Client: The target is an intradiol ring-cleavage dioxygenase domain-containing protein from Actinoplanes: MTATLSLDRPAERAHGVPLTVRLRLLSTGSGRPMPGYAVSLWHCEQPEVAWQTADPTGWVSFPSSFPDAGAGRWPHVHFEVFSAAGDRLHTAQLALPGDACATAFGRRHVSGHTLATDSCFTGGWALEIASVTGDAARGLVATRTVGV

The starting binder is a nanobody: QVQLQESGGGLVQAGGSLRLSCTTSGFKRPIYTMSWFRQAPGEEREFVGAIVLLGDKTYYADSVKGRFTISRDNAKNTFYLQMNSLKTEDTAVYYCAAARDNVKDLGDPDEYDYWGQGTQVTVSS

This is the structural model for those sequences.
């Protein structure tokens, strides 16, 4: 079966640790920023969906919280990217690296499962891995440049 | 599996108000377009209005502009149609419809992936 948390324990909680998600949209062809493109962002199995339009330098920024980890689930957020005309261009999840998870949860053992076994990751998702800075007291910032 | 359930239909006097709800469940990805349609006996389904998630834009058929308002409550997975100043010609079965994409032709029923069973609205004179 799939990888699970190293301990057979209930979902790990980040206790509302702030997480700002920053994505920069660049053209894969030219490397230029893509202003006016839209991003929707949501947490797995939560109904709320946030959206933002990329600024002139290609950035979107989402005030959010560090995602909880369910038993056997890797911490992540979902996002989709749309052209200015509304066409869906990219469907992905943003995975938070292990050291960020350790910071948010207060311990180093987050999960033993792979992203491929998480039910939220099936169905054609691309994997994006964030770079994370900050600390739990001041809040974490997850950053990723996304080619579209 | 994604399901849509309408509620709030009923009998109301002309000039009155009614609020319909459409509760969504079972989705793992956002619904980007949500629409209300209505159908009177012997007629084709008619577009009433829509809300598009990206941009939070609402659109209405001319026959209901200024009287009907569409809104959403993401925390409850619920979309609403507030109907004010109701007229006897508003009598119909009202359906909610949803699409996983940004729909370009909002009035085309074939653009929508999911449909509810409908709720009857009857406006008496």

How does it sit?

Consultant: Every structure and binding outcome here is predicted by computation, not measured. Numbering runs sequentially along each chain, with no antibody scheme.

The nanobody covers a patch of strands and neighbouring loops. In CDR1, P30 rests on target W42 and V49, while Y32 hydrogen-bonds to target S40 and E80. CDR2 gathers around target W51, CDR3 meets the target loop from A85 to R88, and framework residues N74 and N77 lean on target E48 and P47.

Client: Binder R29 lies against target W125 and hydrogen-bonds to the G123 backbone, while binder D56 hydrogen-bonds to target W51. Is R29->M/D56->I favourable or unfavourable for binding?

Consultant: Strongly unfavourable, as predicted. The mutant has no reliable placement on the target. Both new side chains lack their predecessors' hydrogen-bonding groups, which may be why, but their effects can't be separated.

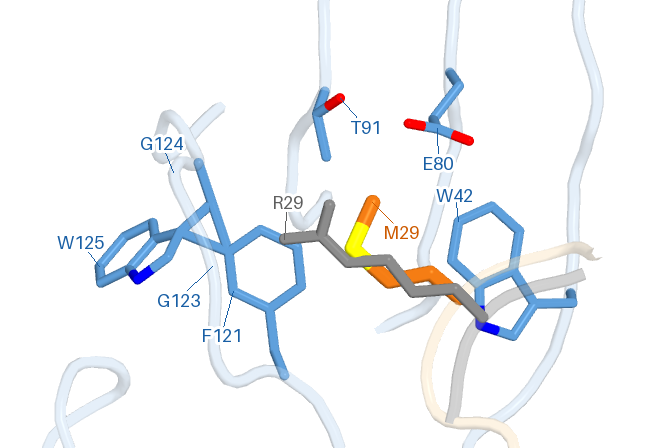
R29->M is shown near target W42, E80, G123 and W125, with the old side chain gray, the new one orange and the target's residues blue. Here and below, any dashes link polar atoms that lie close in one sampled model; the description keeps to bonds found in a majority of the models.

Client: Binder Y32 bonds to target S40 and E80, and binder L54 nestles against target W51 and F82. Does Y32->L/L54->F damage binding?

Consultant: It does; predicted binding suffers badly, and no convincing complex emerges. Leucine can't supply tyrosine's hydrogen bonds, and phenylalanine may crowd the target's aromatic rings. Either could be responsible.

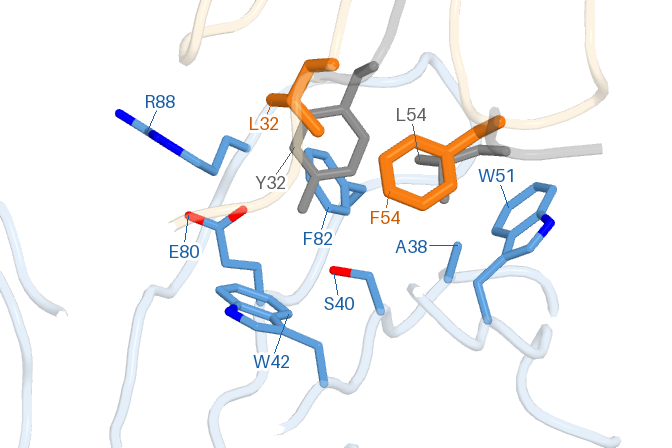
Y32->L/L54->F is shown with target S40, W51, E80 and F82.

Client: Binder F27, in CDR1, has no lasting contact with the target. Is F27->I likely to gain or lose affinity?

Consultant: Likely neither; predicted affinity holds. Isoleucine only grazes target P47, so this position seems to contribute little either way. The starting design remains the parent.

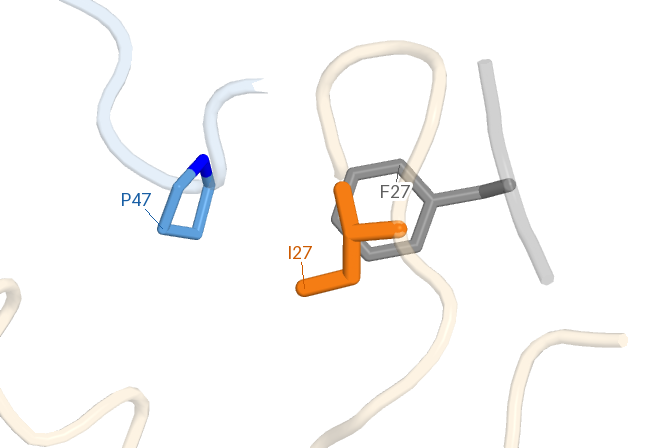
F27->I is shown beside target P47.

Client: Binder R29 touches target G123 and W125, and binder L54 touches target W51 and F82. Which way does affinity move with R29->H/L54->R?

Consultant: Sharply downward in the prediction, with no dependable binding position. Histidine may lack arginine's reach, and a charge at position 54 may suit the aromatic patch poorly, though neither mutation is isolated.

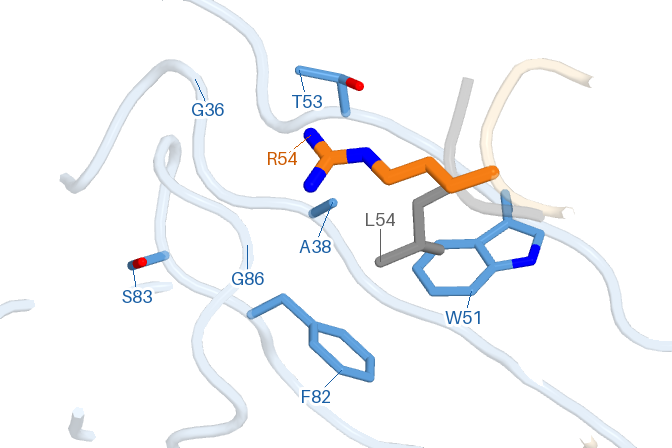
L54->R is shown among target A38, W51 and F82.

Client: Binder L53 rests on target V49 and bonds through its backbone to target W51, while binder Y32 bonds to target S40 and E80. Y32->F/L53->M: keep or toss?

Consultant: Toss; modelled binding is far worse, and the mutant's placement is uncertain. Methionine could still make a backbone bond, whereas phenylalanine lacks tyrosine's hydroxyl. That makes position 32 a suspect, but this pair can't establish it.

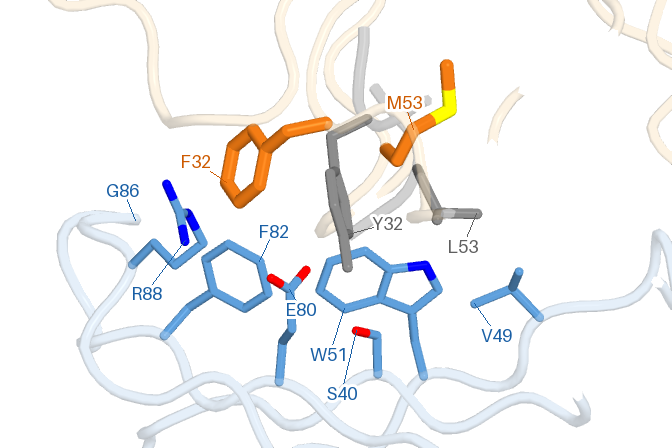
Y32->F/L53->M is shown with target S40, V49, W51 and E80.

Client: Binder G55 just brushes target W51. Binder K104 forms a salt bridge with target D87 and a hydrogen bond to the A85 backbone. Could G55->S/K104->G weaken the interaction?

Consultant: Yes, it is expected to weaken it greatly. No trustworthy arrangement appears. Removing lysine plausibly releases CDR3 from the target loop, and serine might also strain a CDR2 turn that relies on glycine's flexibility.

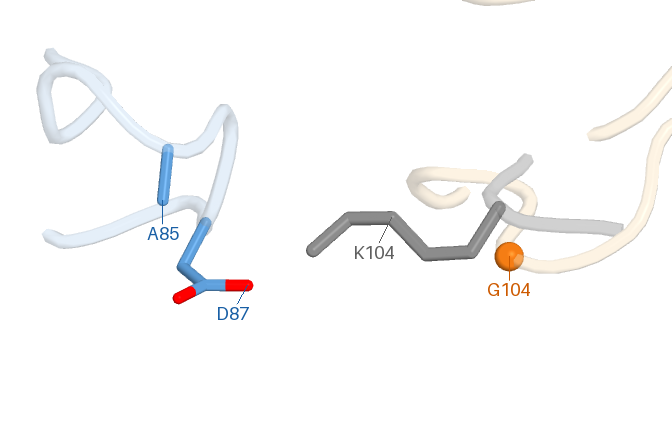
K104->G is shown with target A85 and D87, with the mutant laid onto the parent's pose.

Client: Binder R100, in CDR3, hydrogen-bonds through its backbone to target R88. Is R100->D favourable or unfavourable?

Consultant: Favourable, by prediction. D100 keeps the backbone bond, and binder D101 now also rests against target R88. Binder R29 leaves target W125, gaining a salt bridge with target E80 and contact with R88, while binder N77 loses target P47. Replacing a positive charge with a negative one near the target's arginine probably eases repulsion. This mutant becomes the parent.

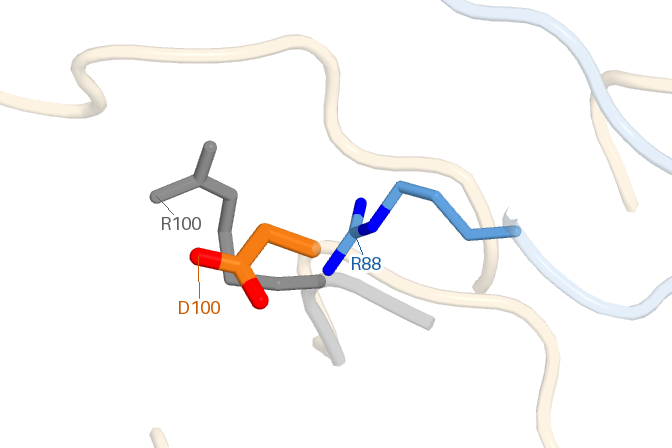
R100->D is shown beside target R88.

Client: Binder P30 sits against target W42 and V49. Does P30->A damage binding?

Consultant: It does; computed binding suffers severely, with no credible fit to the target. Proline's ring probably both fills this hydrophobic spot and stiffens CDR1, and alanine does less of each.

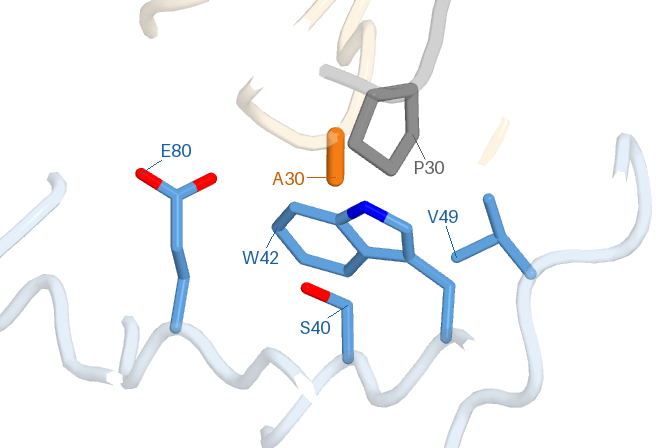
P30->A is shown with target W42 and V49.

Client: Binder G55 skims target W51. In this parent, binder N102 touches target F82 and hydrogen-bonds to the G86 backbone. Is G55->M/N102->L likely to gain or lose affinity?

Consultant: It is predicted to lose a great deal. L102 lies against target F82 and G86 without the hydrogen bond, and M55 finds no stable partner. Binder L53 loses target V49, and binder D56 loses target W51. CDR2 seems to be dislodged, and either mutation might contribute.

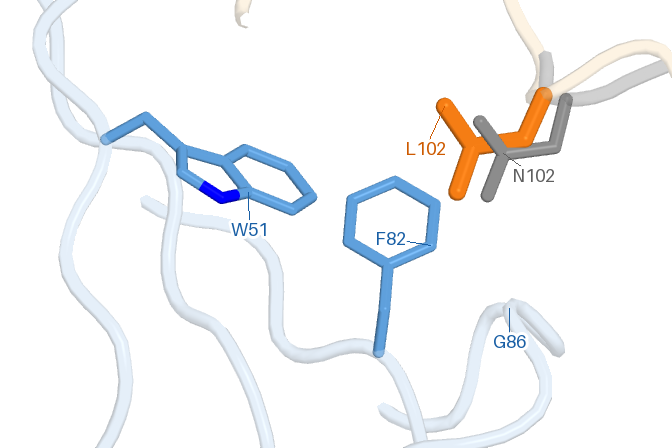
N102->L is shown with target W51, F82 and G86.

Client: Binder D101 lies against target R88 and forms a salt bridge with it. Which way does affinity move with D101->L?

Consultant: Steeply downward, as modelled. Leucine hardly reaches target R88, and binder N102 loses its bond to target G86. The likely cost is losing these polar links with nothing to replace them.

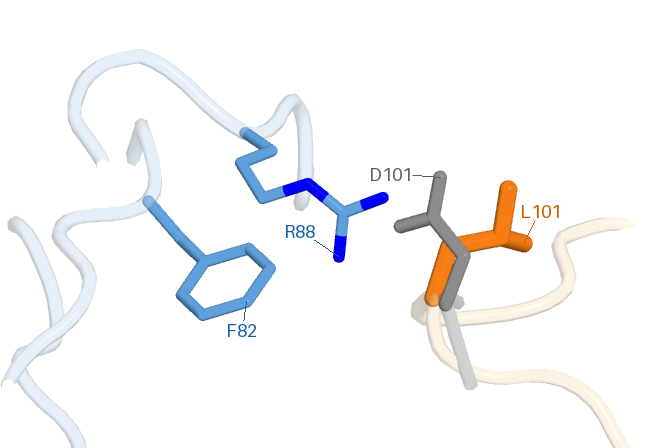
D101->L is shown with target F82 and R88.

Client: Binder Y32 hydrogen-bonds to target S40 and E80 and presses against S40 and F82. Y32->F alone: keep or toss?

Consultant: Toss; predicted binding worsens drastically, and no well-defined complex forms. Only the hydroxyl is removed, so its bonds to target S40 and E80 appear essential. This mutation could by itself account for the Y32->F/L53->M result.

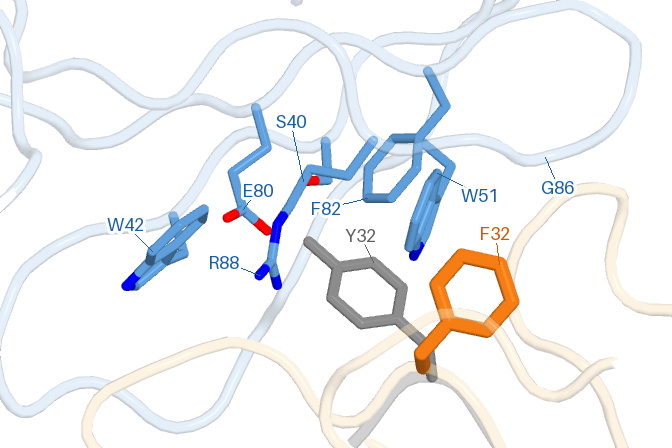
Y32->F is shown with target S40, E80 and F82.

Client: Back at binder D101, with its salt bridge to target R88, could D101->G weaken the interaction?

Consultant: Yes, the prediction is much weaker. Glycine makes scant contact with target R88, and binder N102 again loses its bond to target G86. Since bulky leucine and tiny glycine fare alike, the unreplaced charge pair is a likelier cause than size.

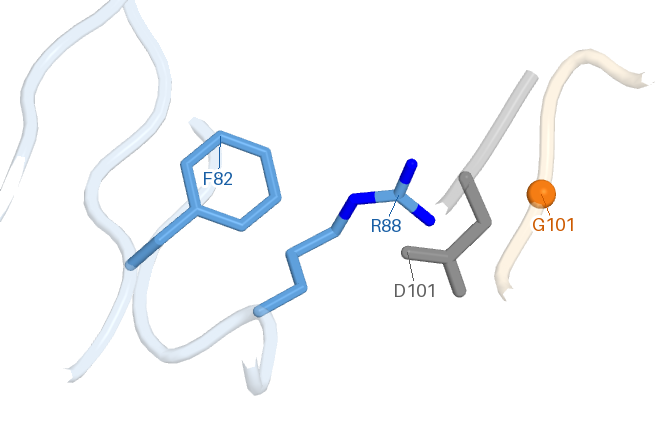
D101->G is shown with target F82 and R88.

Client: Binder N102 touches target F82 and bonds to the G86 backbone. Is N102->I favourable or unfavourable?

Consultant: Unfavourable in the prediction. Isoleucine contacts target F82 and G86, but its side chain can't hydrogen-bond. Binder L53 and D56 also lose their bonds to target W51. As in the mutant carrying leucine here, CDR2 loosens, suggesting that a branched hydrophobic side chain shifts how the nanobody sits.

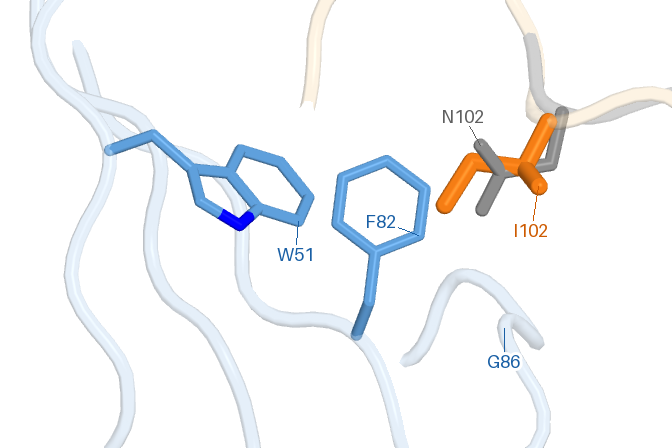
N102->I is shown with target W51, F82 and G86.

Client: Binder R29 now lies against target W42, E80 and the like-charged R88, with a salt bridge to E80. Binder L53 contacts target V49 and W51. Does R29->F/L53->W damage binding?

Consultant: It does; expected binding falls heavily, and the mutant can't be placed reliably. Phenylalanine cannot pair its way into a salt bridge, and tryptophan may be too large beside target V49, but their shares are unknown.

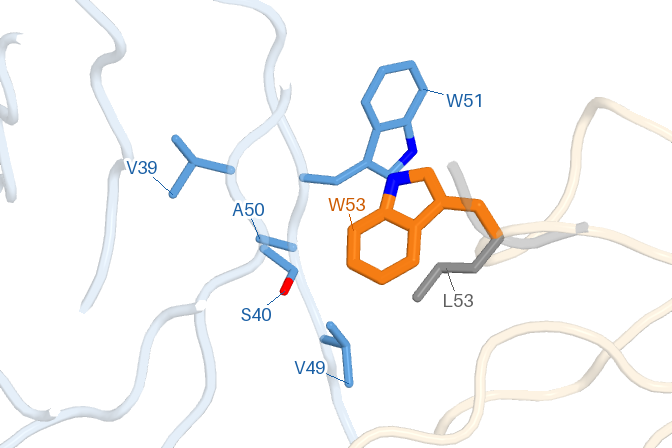
L53->W is shown near target V49, A50 and W51, with the mutant laid onto the parent's pose.

Client: Binder V52, in CDR2, makes no consistent target contact, while binder D101 pairs with target R88. Is V52->K/D101->R likely to gain or lose affinity?

Consultant: It is predicted to gain, and becomes the parent. K52 has no steady partner either, R101 only brushes target R88, and binder N102 trades its hydrogen bond to target G86 for simple contact. However, binder D100 takes over the salt bridge with target R88, and framework N74 gains a hydrogen bond to the target's V49 backbone.

That handover may explain why losing D101 is tolerated here, unlike with leucine or glycine. The contacts don't reveal which mutation brings the gain.

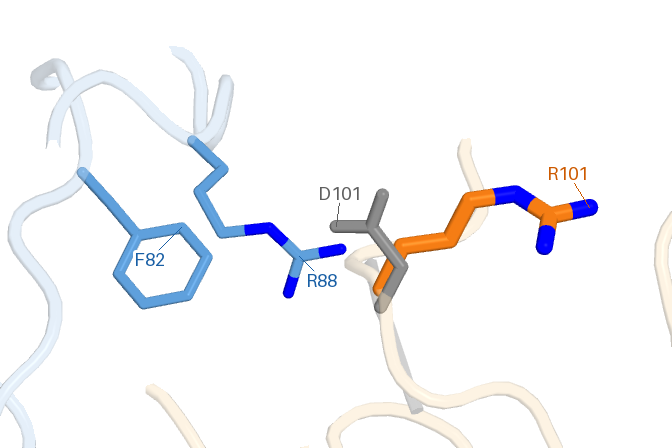
D101->R is shown with target F82 and R88.

Client: Binder R101 grazes target R88, and binder N102 rests on target G86. Which way does affinity move with R101->K/N102->S?

Consultant: Downward, as computed. K101 still only grazes target R88, and the shorter serine scarcely reaches target G86. Binder R29 regains target W125, but binder D100 loses its salt bridge to target R88. CDR3's hold probably slackens, through either mutation or both.

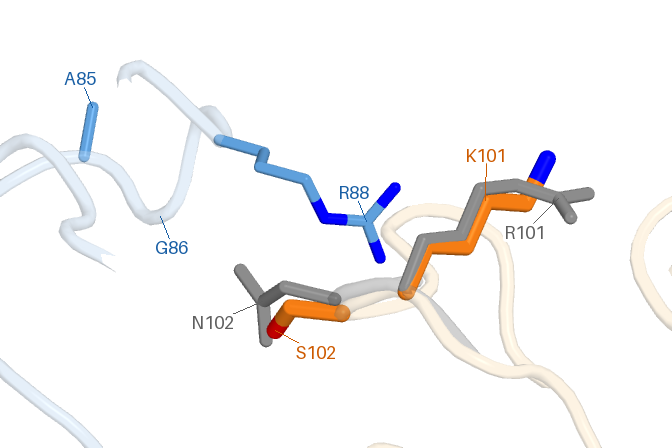
R101->K/N102->S is shown with target A85, G86 and R88.

Client: Which design comes out best overall?

Consultant: The one carrying V52->K/R100->D/D101->R. It is predicted to bind better than the start, with moderate confidence in the interface: QVQLQESGGGLVQAGGSLRLSCTTSGFKRPIYTMSWFRQAPGEEREFVGAIKLLGDKTYYADSVKGRFTISRDNAKNTFYLQMNSLKTEDTAVYYCAAADRNVKDLGDPDEYDYWGQGTQVTVSS

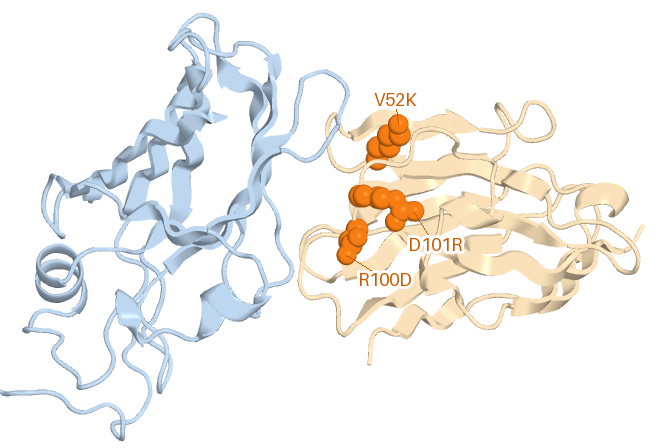
The whole final complex is shown with the target pale blue, the binder pale orange and the side chains from V52->K/R100->D/D101->R as orange spheres.

Client: What does this target want from a binder?

Consultant: The predictions most clearly favour proline at binder position 30, against target W42 and V49, and tyrosine at 32, with its hydroxyl reaching target S40 and E80. They also favour an acidic partner for target R88, supplied by binder D101 or, in the best design, D100. Asparagine is preferred at binder position 102, beside target G86.

The best design also keeps binder R29 paired with target E80, binder K104 paired with target D87, and binder L53, L54 and D56 around target W51. Those preferences are less certain, because these residues change only in double mutants.

The predictions argue against shrinking binder P30, removing binder Y32's hydroxyl, putting a branched hydrophobic residue at binder position 102, or leaving target R88 without a salt bridge.